The binder covers one largely helical face of the target, greasy along its middle and charged at its edges. The target is a transcriptional regulator with an XRE-family helix-turn-helix domain, from Thermoactinomycetaceae; domains of this family typically bind DNA. Everything here is computed, not measured: each reported effect rests on how a structure prediction model rates the interface, and whether any design really binds is unknown.

The target sequence is: MDNIVDFLKFHRKKVGLTQRQVAKLLGISRAFYSNIEGGRRKTPYENIYQLAEILEVNVETLLHYYAFRWRVWKGEEAL

The binder is a nanobody, and both chains are numbered sequentially as shown. The starting design is: QVQLVESGGGSVQAGGSLRLSCVASGDTFRISSMGWFRQAPGKEREGVAAILRSDGLTDYADSVKGRFTVSLDNAKNTVYLQMNSLKPEDTALYYCAAFRFRILRSRTVTIKDYWGQGTQVTVSA

A model of the two together, with the target as the first chain:
């Protein structure tokens, strides 16, 4: 369960942003972003590309982690 | 449009090893990621291991880290799962999966999933 959580946190810190700043750039609440980074919610489809840009990561890497983990949580409807 | 055929399942005693294979055919050019999922009786399907085709990035369930290894032979369109130090709780139907990632002009994303029919792994105490 740790790879997506560790990945998001590492890259957010690498680009020097707080959770609040990332949430503001995405147009979502800080609490909602905290749930995304903590692995409790998947990033909405409309935000995945922008999140990859903000964190300076490949969008394909985020999709890889989400495809693996989201299918096992039965939370795919949240997309 | 993508067919996945698993092989390599069987019965083994605890501590043993098995190697699963999955051959992809059809429109394989567009597959972005491949991996393995499993489902034991009475349990939900869970991810076991996955590998990204573009750079070989892997992801593993915590319960299999250090015991299982996923690998990919791009020339053969084949993903493998080497399973070592098998435990009775690894008993499950193991499914091969493949994923196609798409980024649309609207900057939304989609994931298309393809599944094999599964291969049984049974680990006796």
């Amino acid at each position: 369960m740790d790879n997506i959580v560790d990945f998001l946190k590492f890259h957010r810190k690498k680009v020097g942003l707080t959770q609040r700043q990332v949430a503001k750039l995405l147009g979502i609440s800080r609490a909602f972003y905290s749930n995304i980074e903590g692995g409790r919610r998947k990033t909405p489809y409309e935000n995945i590309y922008q999140l990859a840009e903000i964190l300076e990561v490949n969008v394909e890497t985020l999709l890889h982690y989400y495809a693996f983990r989201w299918r096992v949580w039965k939370g795919e409807e949240a997309l | 449009q993508v067919q996945l055929v698993e092989s390599g399942g069987g019965s083994v005693q605890a501590g043993g090893s098995l190697r699963l294979s999955c051959v992809a055919s059809g429109d394989t050019f567009r597959i972005s990621s491949m991996g393995w999922f499993r489902q034991a009786p009475g349990k939900e399907r869970e991810g076991v291991a996955a590998i990204l085709r573009s750079d070989g990035l892997t992801d593993y369930a915590d319960s299999v880290k250090g015991r299982f290894t996923v690998s990919l032979d791009n020339a053969k369109n084949t993903v493998y799962l080497q399973m070592n130090s098998l435990k009775p709780e690894d008993t499950a139907l193991y499914y091969c999966a493949a994923f196609r990632f798409r980024i649309l002009r609207s900057r939304t994303v989609t994931i298309k999933d393809y599944w094999g029919q599964g291969t049984q792994v049974t680990v006796s105490a």

On the target, Leu63, Ala67 and Phe68 form the greasy centre of the site, with His64 and Tyr65 among them. Tyr45, Ile48, Tyr49 and Val59 extend it to one side, Glu46, Glu53 and Glu60 supply negative charge, and Asn3 and Arg69 lie near the opposite edge. The binder reaches this surface mainly through CDR2 and CDR3. Phe101 in CDR3 sits against Glu60, Leu63, His64 and Ala67, Leu52 in CDR2 meets Glu60 and His64, and Arg107 in CDR3 forms a salt bridge with Glu53.

### Round 1: D59N + F99L

The first round makes two substitutions. Asp59, in CDR2, hydrogen-bonds to the target's Asn3, pairs with the charge of Arg69, and touches Tyr65 and Phe68. Phe99, in CDR3, lies against Ala67.

The modelled interface deteriorates, and the working design stays as it is. Asn59 keeps Tyr65 and Phe68 but loses Asn3 and Arg69, while Leu99 only grazes Ala67. Binder residues Phe37 and Phe101 also lose contacts, with Phe68 and Ala67 respectively. A likely factor is that neutral asparagine cannot form the salt bridge, though the two substitutions are not separated.

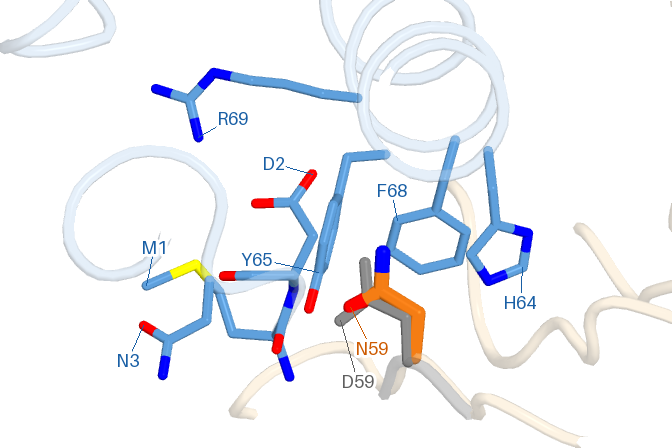
Close-up of D59N, with the old side chain in gray, the new one in orange and target residues including Asn3, Tyr65, Phe68 and Arg69 in blue. Each close-up shows one of several predicted models, with close polar atoms joined by dashes; the discussion ignores those that don't recur across predictions.

### Round 2: A50S + I111M

Ala50, in CDR2, sits against the target's Phe68. Ile111, in CDR3, touches Leu63 and Ala67. Serine replaces the first and methionine the second.

The pair is predicted to weaken binding, so neither substitution is kept. Ser50 still meets Phe68 and adds a hydrogen bond to His64, but Ser33 and the backbone of Leu57 each lose theirs to that same histidine. Met111 keeps Ala67 and gives up Leu63. Less greasy contact at 111 may contribute, but this round cannot say which substitution matters more.

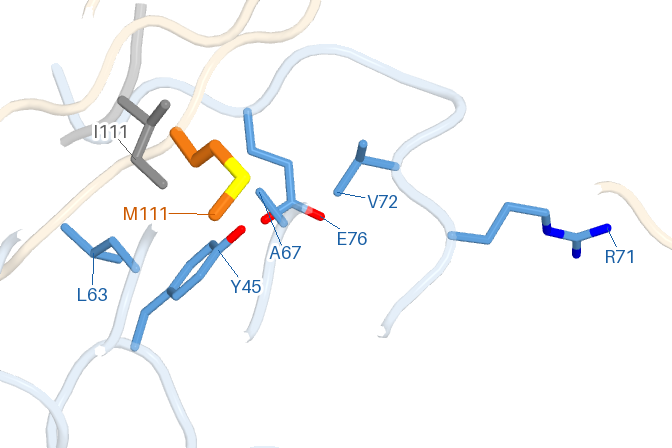
Close-up of I111M, with target residues including Tyr45, Leu63 and Ala67.

### Round 3: I51L + F101H

Ile51, in CDR2, has only slight contact with the target's His64. Phe101 is far more engaged, lying against Glu60, Leu63, His64 and Ala67 from CDR3.

By the model, this version is much less likely to bind, and the working design is unchanged. Leu51 is as marginal as the isoleucine was. His101 gains a hydrogen bond to Glu60 but no longer reaches Ala67, and hydrogen bonds from Ser33, Ser54 and the Leu57 backbone disappear. Histidine is smaller and more polar than phenylalanine, which probably suits this greasy patch less well, although I51L is not ruled out as a contributor.

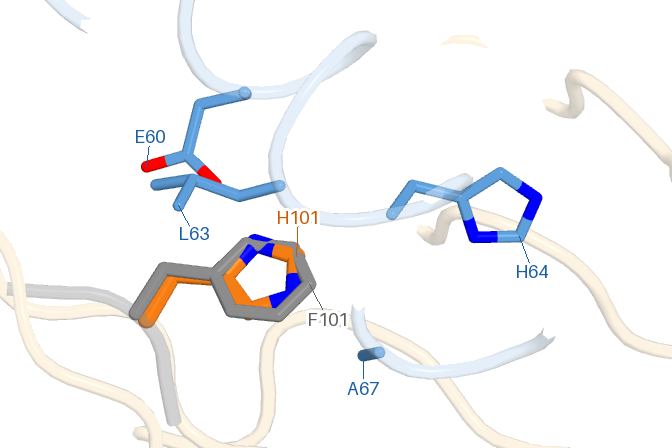
Close-up of F101H, with target residues Glu60, Leu63, His64 and Ala67.

### Round 4: I51F + F99Y

Position 51 changes again, this time to phenylalanine, from an isoleucine that hardly meets His64. Alongside it, Phe99, which rests on the target's Ala67, becomes tyrosine.

The combination is predicted to be deleterious and is not carried forward. Yet Tyr99 gains contacts: a hydrogen bond to the backbone of Ala67 and a new touch on Phe68. The backbones of Arg45 and Tyr60 also pick up hydrogen bonds, to Arg71 and Arg69. Against that, the Leu57 backbone loses its bond to His64, and Asp59 loses Phe68. The contacts do not clearly explain the result.

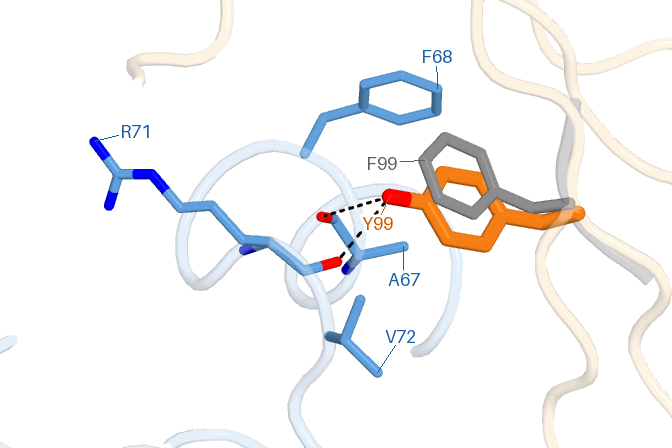
Close-up of F99Y, with target residues including Ala67, Phe68 and Arg71.

### Round 5: S32D + F101Y

Ser32, in CDR1, comes only marginally near the target's Glu60. Phe101 still holds its place over Glu60, Leu63, His64 and Ala67. The substitutions put an acid at the first position and a tyrosine at the second.

The modelled interface deteriorates, leaving the working design in place. Tyr101 retains all four of phenylalanine's contacts and adds a hydrogen bond to the backbone of His64. Asp32, however, brings a negative charge close to Glu60, which is also negative. That repulsion is a plausible cause, but F101Y cannot be cleared from this pair alone.

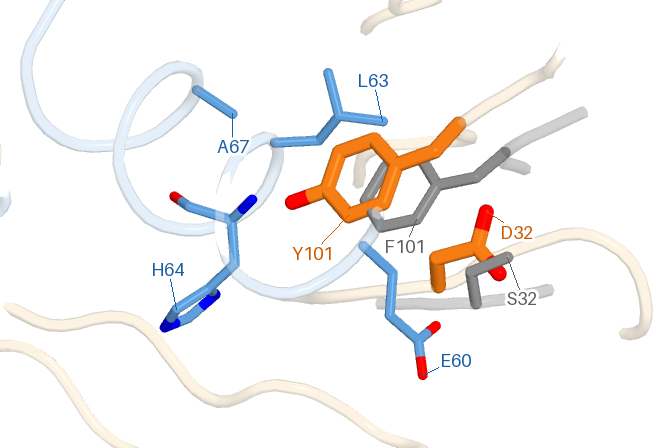
Close-up of F101Y and S32D, with target residues Glu60, Leu63, His64 and Ala67.

### Round 6: I111Y

A single substitution returns to Ile111 in CDR3, whose side chain lies against the target's Leu63 and Ala67. Tyrosine is both larger and more polar.

On its own, the change is predicted to weaken binding, and isoleucine stays. Tyr111 leaves Leu63 and Ala67 and settles on Val72 and Trp73 instead. The likely cost is lost contact with the greasy centre, perhaps because the bulkier, more polar ring is not accommodated there.

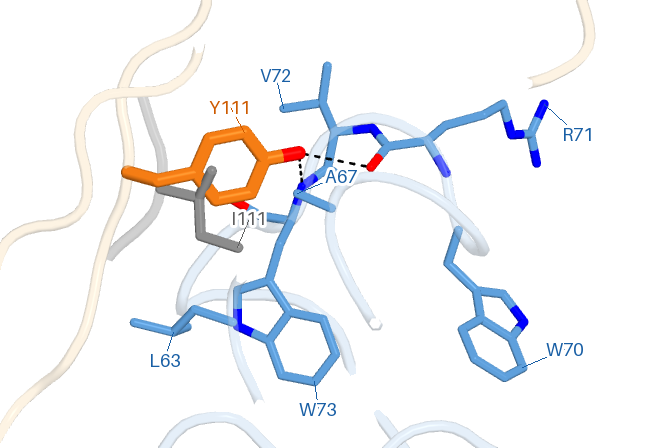
Close-up of I111Y, with target residues including Leu63, Ala67, Val72 and Trp73.

### Round 7: F101L

Here Phe101 is tested alone. Leucine keeps the greasy character but removes the aromatic ring that spans Glu60, Leu63, His64 and Ala67 on the target.

The design becomes much less likely to bind, by the model, and phenylalanine is retained. The model does not place Leu101 with confidence, so no replacement contacts can be read. The smaller, non-aromatic side chain probably covers less of the patch; greasiness alone does not appear to be enough.

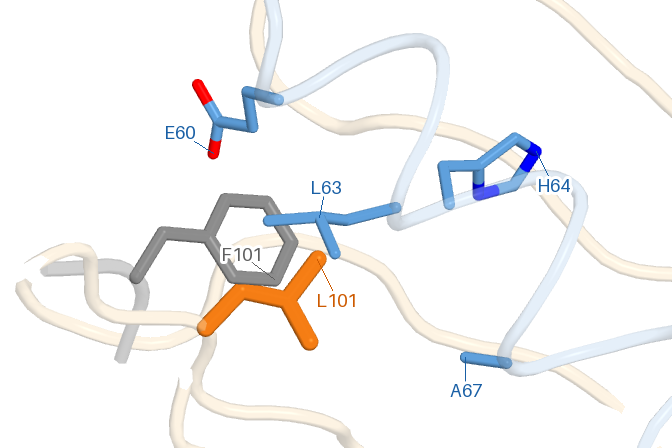
Close-up of F101L, with target residues Glu60, Leu63, His64 and Ala67.

### Round 8: D59L + I111F

Two positions seen before change together. Asp59 has its hydrogen bond to the target's Asn3, its salt bridge with Arg69, and contacts with Tyr65 and Phe68. Ile111 has Leu63 and Ala67.

This pair is predicted to strengthen binding, and both substitutions enter the working design. Leu59 gives up the polar partners and lies against Asp2, His64, Tyr65 and Phe68. Phe111 keeps Ala67 and exchanges Leu63 for Tyr45. Nearby, the Tyr60 backbone hydrogen-bonds to Asp2, Lys65 forms a salt bridge with Asp2, and Asp113 reaches Lys74; Leu57 loses Tyr65. Added nonpolar contact may outweigh the lost charge pairing, but the round does not divide the gain between the two.

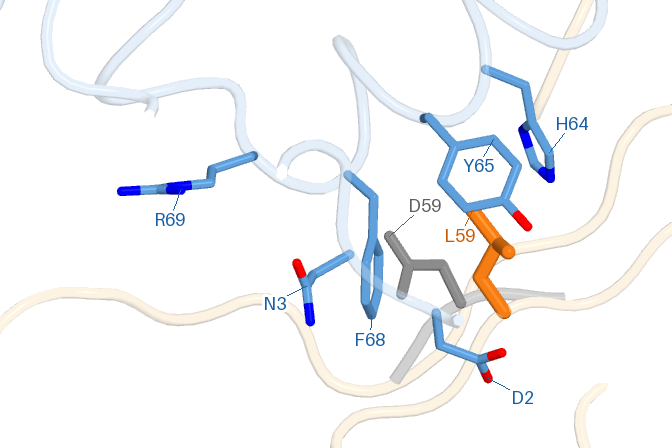
Close-up of D59L, with target residues including Asp2, His64, Tyr65 and Phe68.

### Round 9: T108Y + D113N

Both substitutions fall in CDR3. In the working design Thr108 has no steady contact with the target, while Asp113 sits against Lys74 and forms a salt bridge with it.

The result is predicted to be neutral, so the working design keeps threonine and aspartate. Tyr108 finds Glu46, and Asn113 turns up against Trp70 rather than Lys74. Val109 trades Tyr45 for Tyr49. Asparagine has no charge to pair with Lys74; the new contacts may offset that loss, though the two effects cannot be told apart.

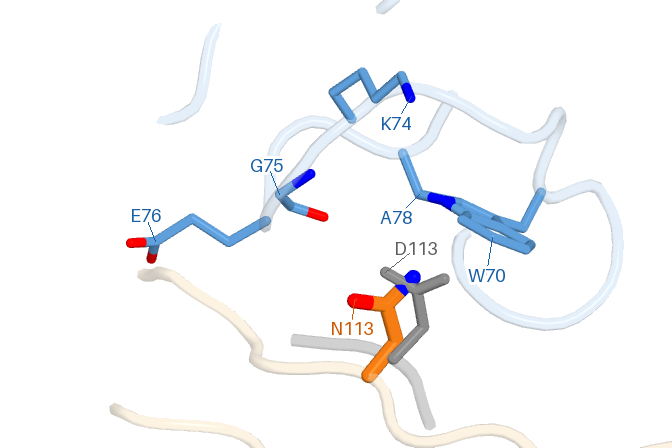
Close-up of D113N, with target residues including Trp70, Lys74 and Glu76.

### Round 10: S33R + V109I

Ser33, in CDR1, hydrogen-bonds to the target's His64. Val109, in CDR3, fits against Tyr45, Ile48 and Leu63. Arginine and isoleucine take their places.

The modelled interface deteriorates sharply, and both substitutions are dropped. Neither new side chain is placed confidently, so there are no new contacts to interpret. Arginine is the more drastic change, much larger than serine and charged, and may not fit beside the target here. That remains a suspicion, since V109I is never tested apart from it.

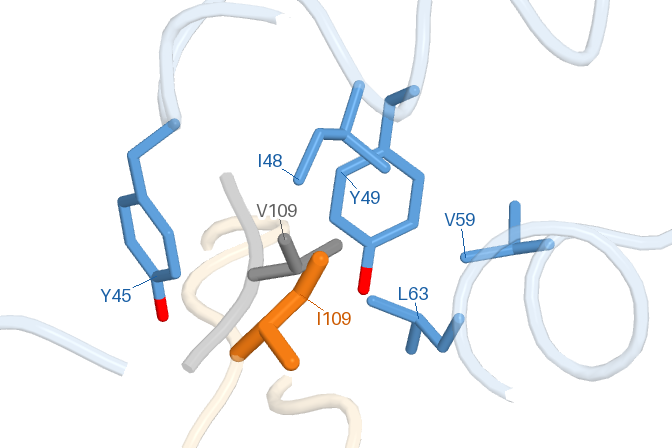
Close-up of V109I, with target residues including Tyr45, Ile48 and Leu63.

### Round 11: F101S

Phe101 comes up once more by itself, still touching Glu60, Leu63, His64 and Ala67. Serine is small and polar.

Binding is predicted to weaken, and phenylalanine remains. Ser101 has only light contact with Glu60 and Leu63. Neighbours partly fill in: Ser32 meets Glu60, Ser33 meets His64, and Leu52 meets Thr61. Other contacts go, including the hydrogen bond from Ser54 to Glu60 and the touch of Val109 on Ile48. The probable reason is the loss of a large aromatic surface. Why the drop is smaller than with leucine is not explained by the contacts.

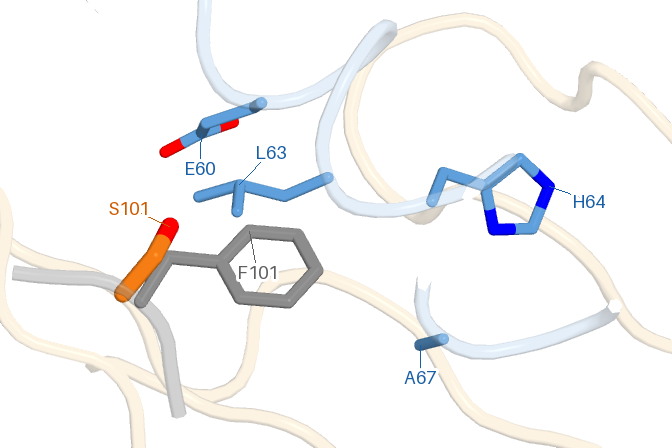
Close-up of F101S, with target residues Glu60, Leu63, His64 and Ala67.

### Round 12: A50S

This substitution was seen earlier with a partner and now stands alone. Ala50 lies against the target's Phe68 from CDR2.

The change is predicted to be neutral, and alanine stays. Ser50 again keeps Phe68 and gains a hydrogen bond to His64, while Ser33 and the Leu57 backbone lose their bonds to that residue and Leu57 also moves off it. One small side chain replaces another, and gains and losses plausibly balance. This makes I111M the likelier culprit in the earlier pair, though the surrounding design has since changed.

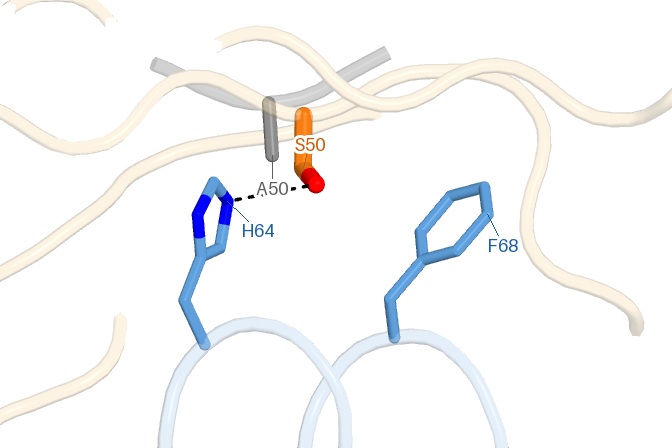
Close-up of A50S, with target residues His64 and Phe68.

### Round 13: L59Y + R107G

Leu59 touches the target's Asp2, His64, Tyr65 and Phe68. Arg107, in CDR3, lies against Tyr49 and forms a salt bridge with Glu53. They become tyrosine and glycine.

The combination is predicted to be strongly deleterious, and the working design does not move. The model is unsure where either new residue sits. Glycine has no charged side chain to answer Glu53, which is a likely part of the loss; how much L59Y adds is unresolved.

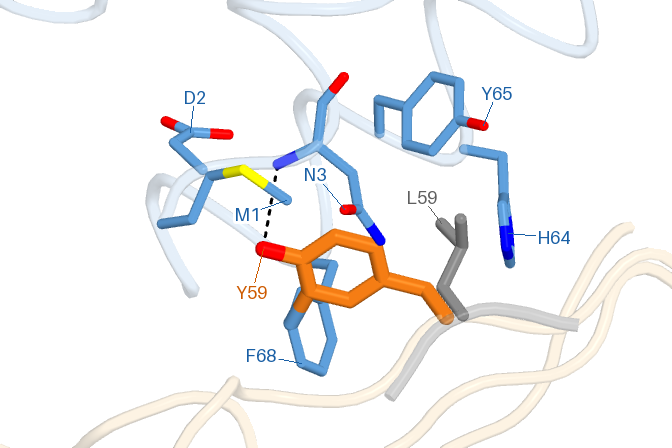
Close-up of L59Y, with target residues including Asp2, His64, Tyr65 and Phe68.

### Round 14: D113R

Asp113 returns as a single substitution. It contacts the target's Lys74 and pairs with its charge; arginine reverses the sign at this position.

The modelled interface improves, and D113R joins D59L and I111F in the working design. Arg113 lies against Trp70 and forms a salt bridge with Glu77, while Phe111 gains Leu79. One salt bridge replaces another, so the extra contact with Trp70 and Leu79 may account for the benefit.

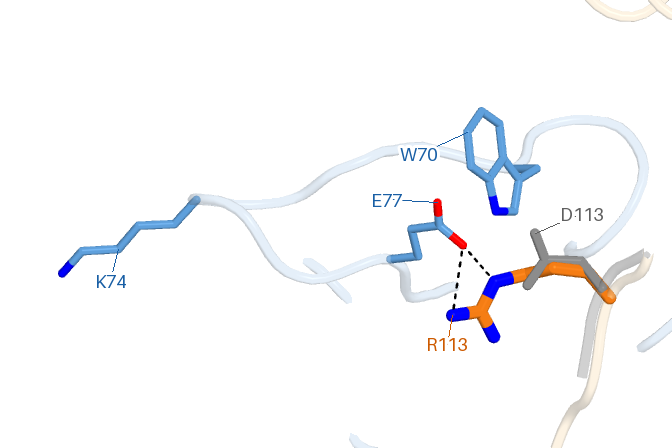
Close-up of D113R, with target residues Trp70, Lys74 and Glu77.

### Round 15: L52G

Leu52, in CDR2, rests against the target's Glu60 and His64. Glycine removes its side chain entirely.

By the model, the design is far less likely to bind, and leucine is kept. Gly52 has only faint contact with His64. Losses spread further: Phe37 leaves Phe68, Thr108 loses a hydrogen bond to the backbone of Tyr45, and Val109 leaves Tyr45. The missing nonpolar side chain is the probable origin.

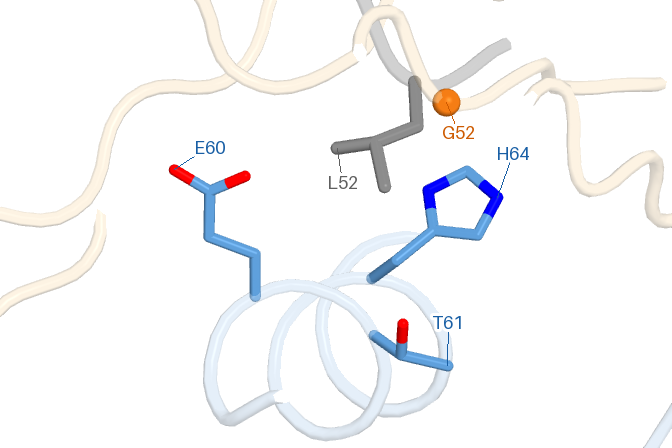
Close-up of L52G, with target residues Glu60, Thr61 and His64.

### Round 16: L59A

Leu59 is shortened to alanine, with no other change. The leucine spans the target's Asp2, His64, Tyr65 and Phe68.

A large weakening is predicted, so Leu59 stays. Ala59 still meets Tyr65 and Phe68 but not Asp2 or His64. Leu57 gains Tyr65, whereas the Tyr60 backbone loses Asp2, Thr108 loses the backbone of Tyr45, and Phe111 loses Leu79. Alanine is nonpolar too, so size is the likely issue.

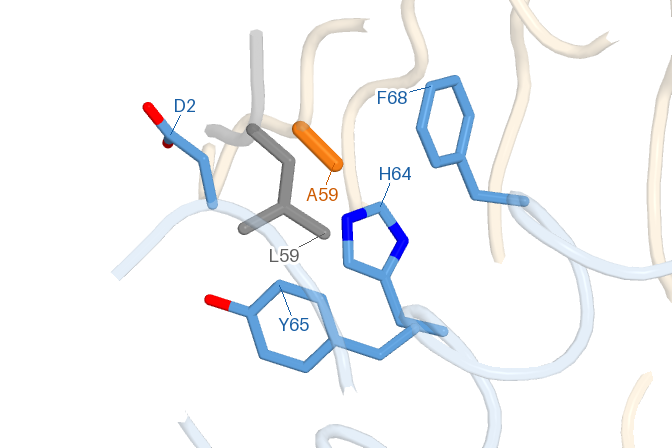
Close-up of L59A, with target residues Asp2, His64, Tyr65 and Phe68.

### Round 17: L57I + T108R

Leu57, in CDR2, touches the target's His64 and hydrogen-bonds to it through its backbone. Thr108 now has a role, its side chain hydrogen-bonding to the backbones of Tyr45 and Glu46.

The pair is predicted to be deleterious and is set aside. Ile57 preserves both of leucine's interactions, but Arg108 makes no steady contact, Val109 loses Tyr45, and Phe111 loses Leu79. The lost threonine hydrogen bonds are the more visible cost, though the substitutions are not isolated.

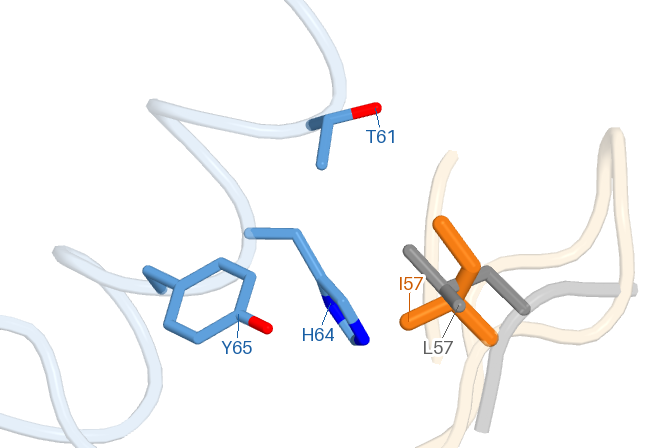
Close-up of L57I, with target residues Thr61, His64 and Tyr65.

### The resulting design

The best design overall is the start plus D59L, I111F and D113R, predicted to bind far better than the starting design. Its sequence is: QVQLVESGGGSVQAGGSLRLSCVASGDTFRISSMGWFRQAPGKEREGVAAILRSDGLTLYADSVKGRFTVSLDNAKNTVYLQMNSLKPEDTALYYCAAFRFRILRSRTVTFKRYWGQGTQVTVSA

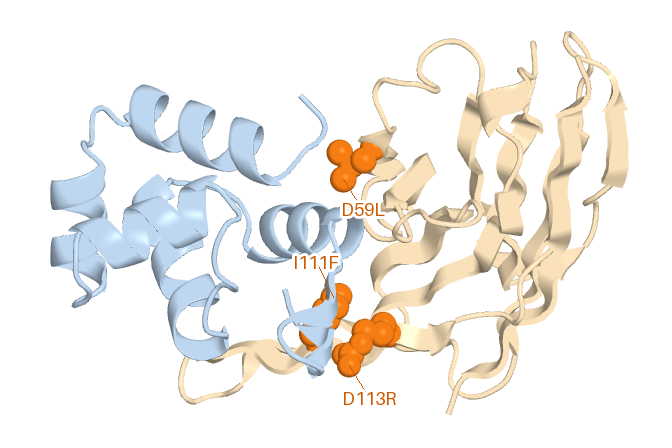
The whole final complex, with the target in pale blue, the binder in pale orange and the side chains that differ from the start as orange spheres.

### What this target wants from a binder

The predictions favor a greasy centre with charge matched at the edges. Position 101 wants phenylalanine over Leu63, His64 and Ala67: leucine and serine each fail alone, and histidine and tyrosine fare worse in pairs. Positions 52 and 59 favor leucine, since glycine at 52 and alanine at 59 are each strongly unfavorable by themselves. At 111, phenylalanine appears in an improved pair, while tyrosine alone is worse, so a nonpolar aromatic looks preferable, with some doubt.

At the edges, arginine at 113 is the best supported choice, meeting Trp70 and Glu77. Arg107 opposite Glu53 looks worth keeping, though its loss was tested only alongside L59Y. Threonine at 108 and valine at 109 are also sensible to retain, on similarly shared evidence. Position 50 tolerates alanine or serine.

The predictions advise against trimming the large nonpolar side chains at the centre. More tentatively, they also disfavor an acid near Glu60 and a bulky charged residue at 33. New hydrogen bonds are no guarantee of a better prediction: several losing substitutions gained one while the contacts around them fell away.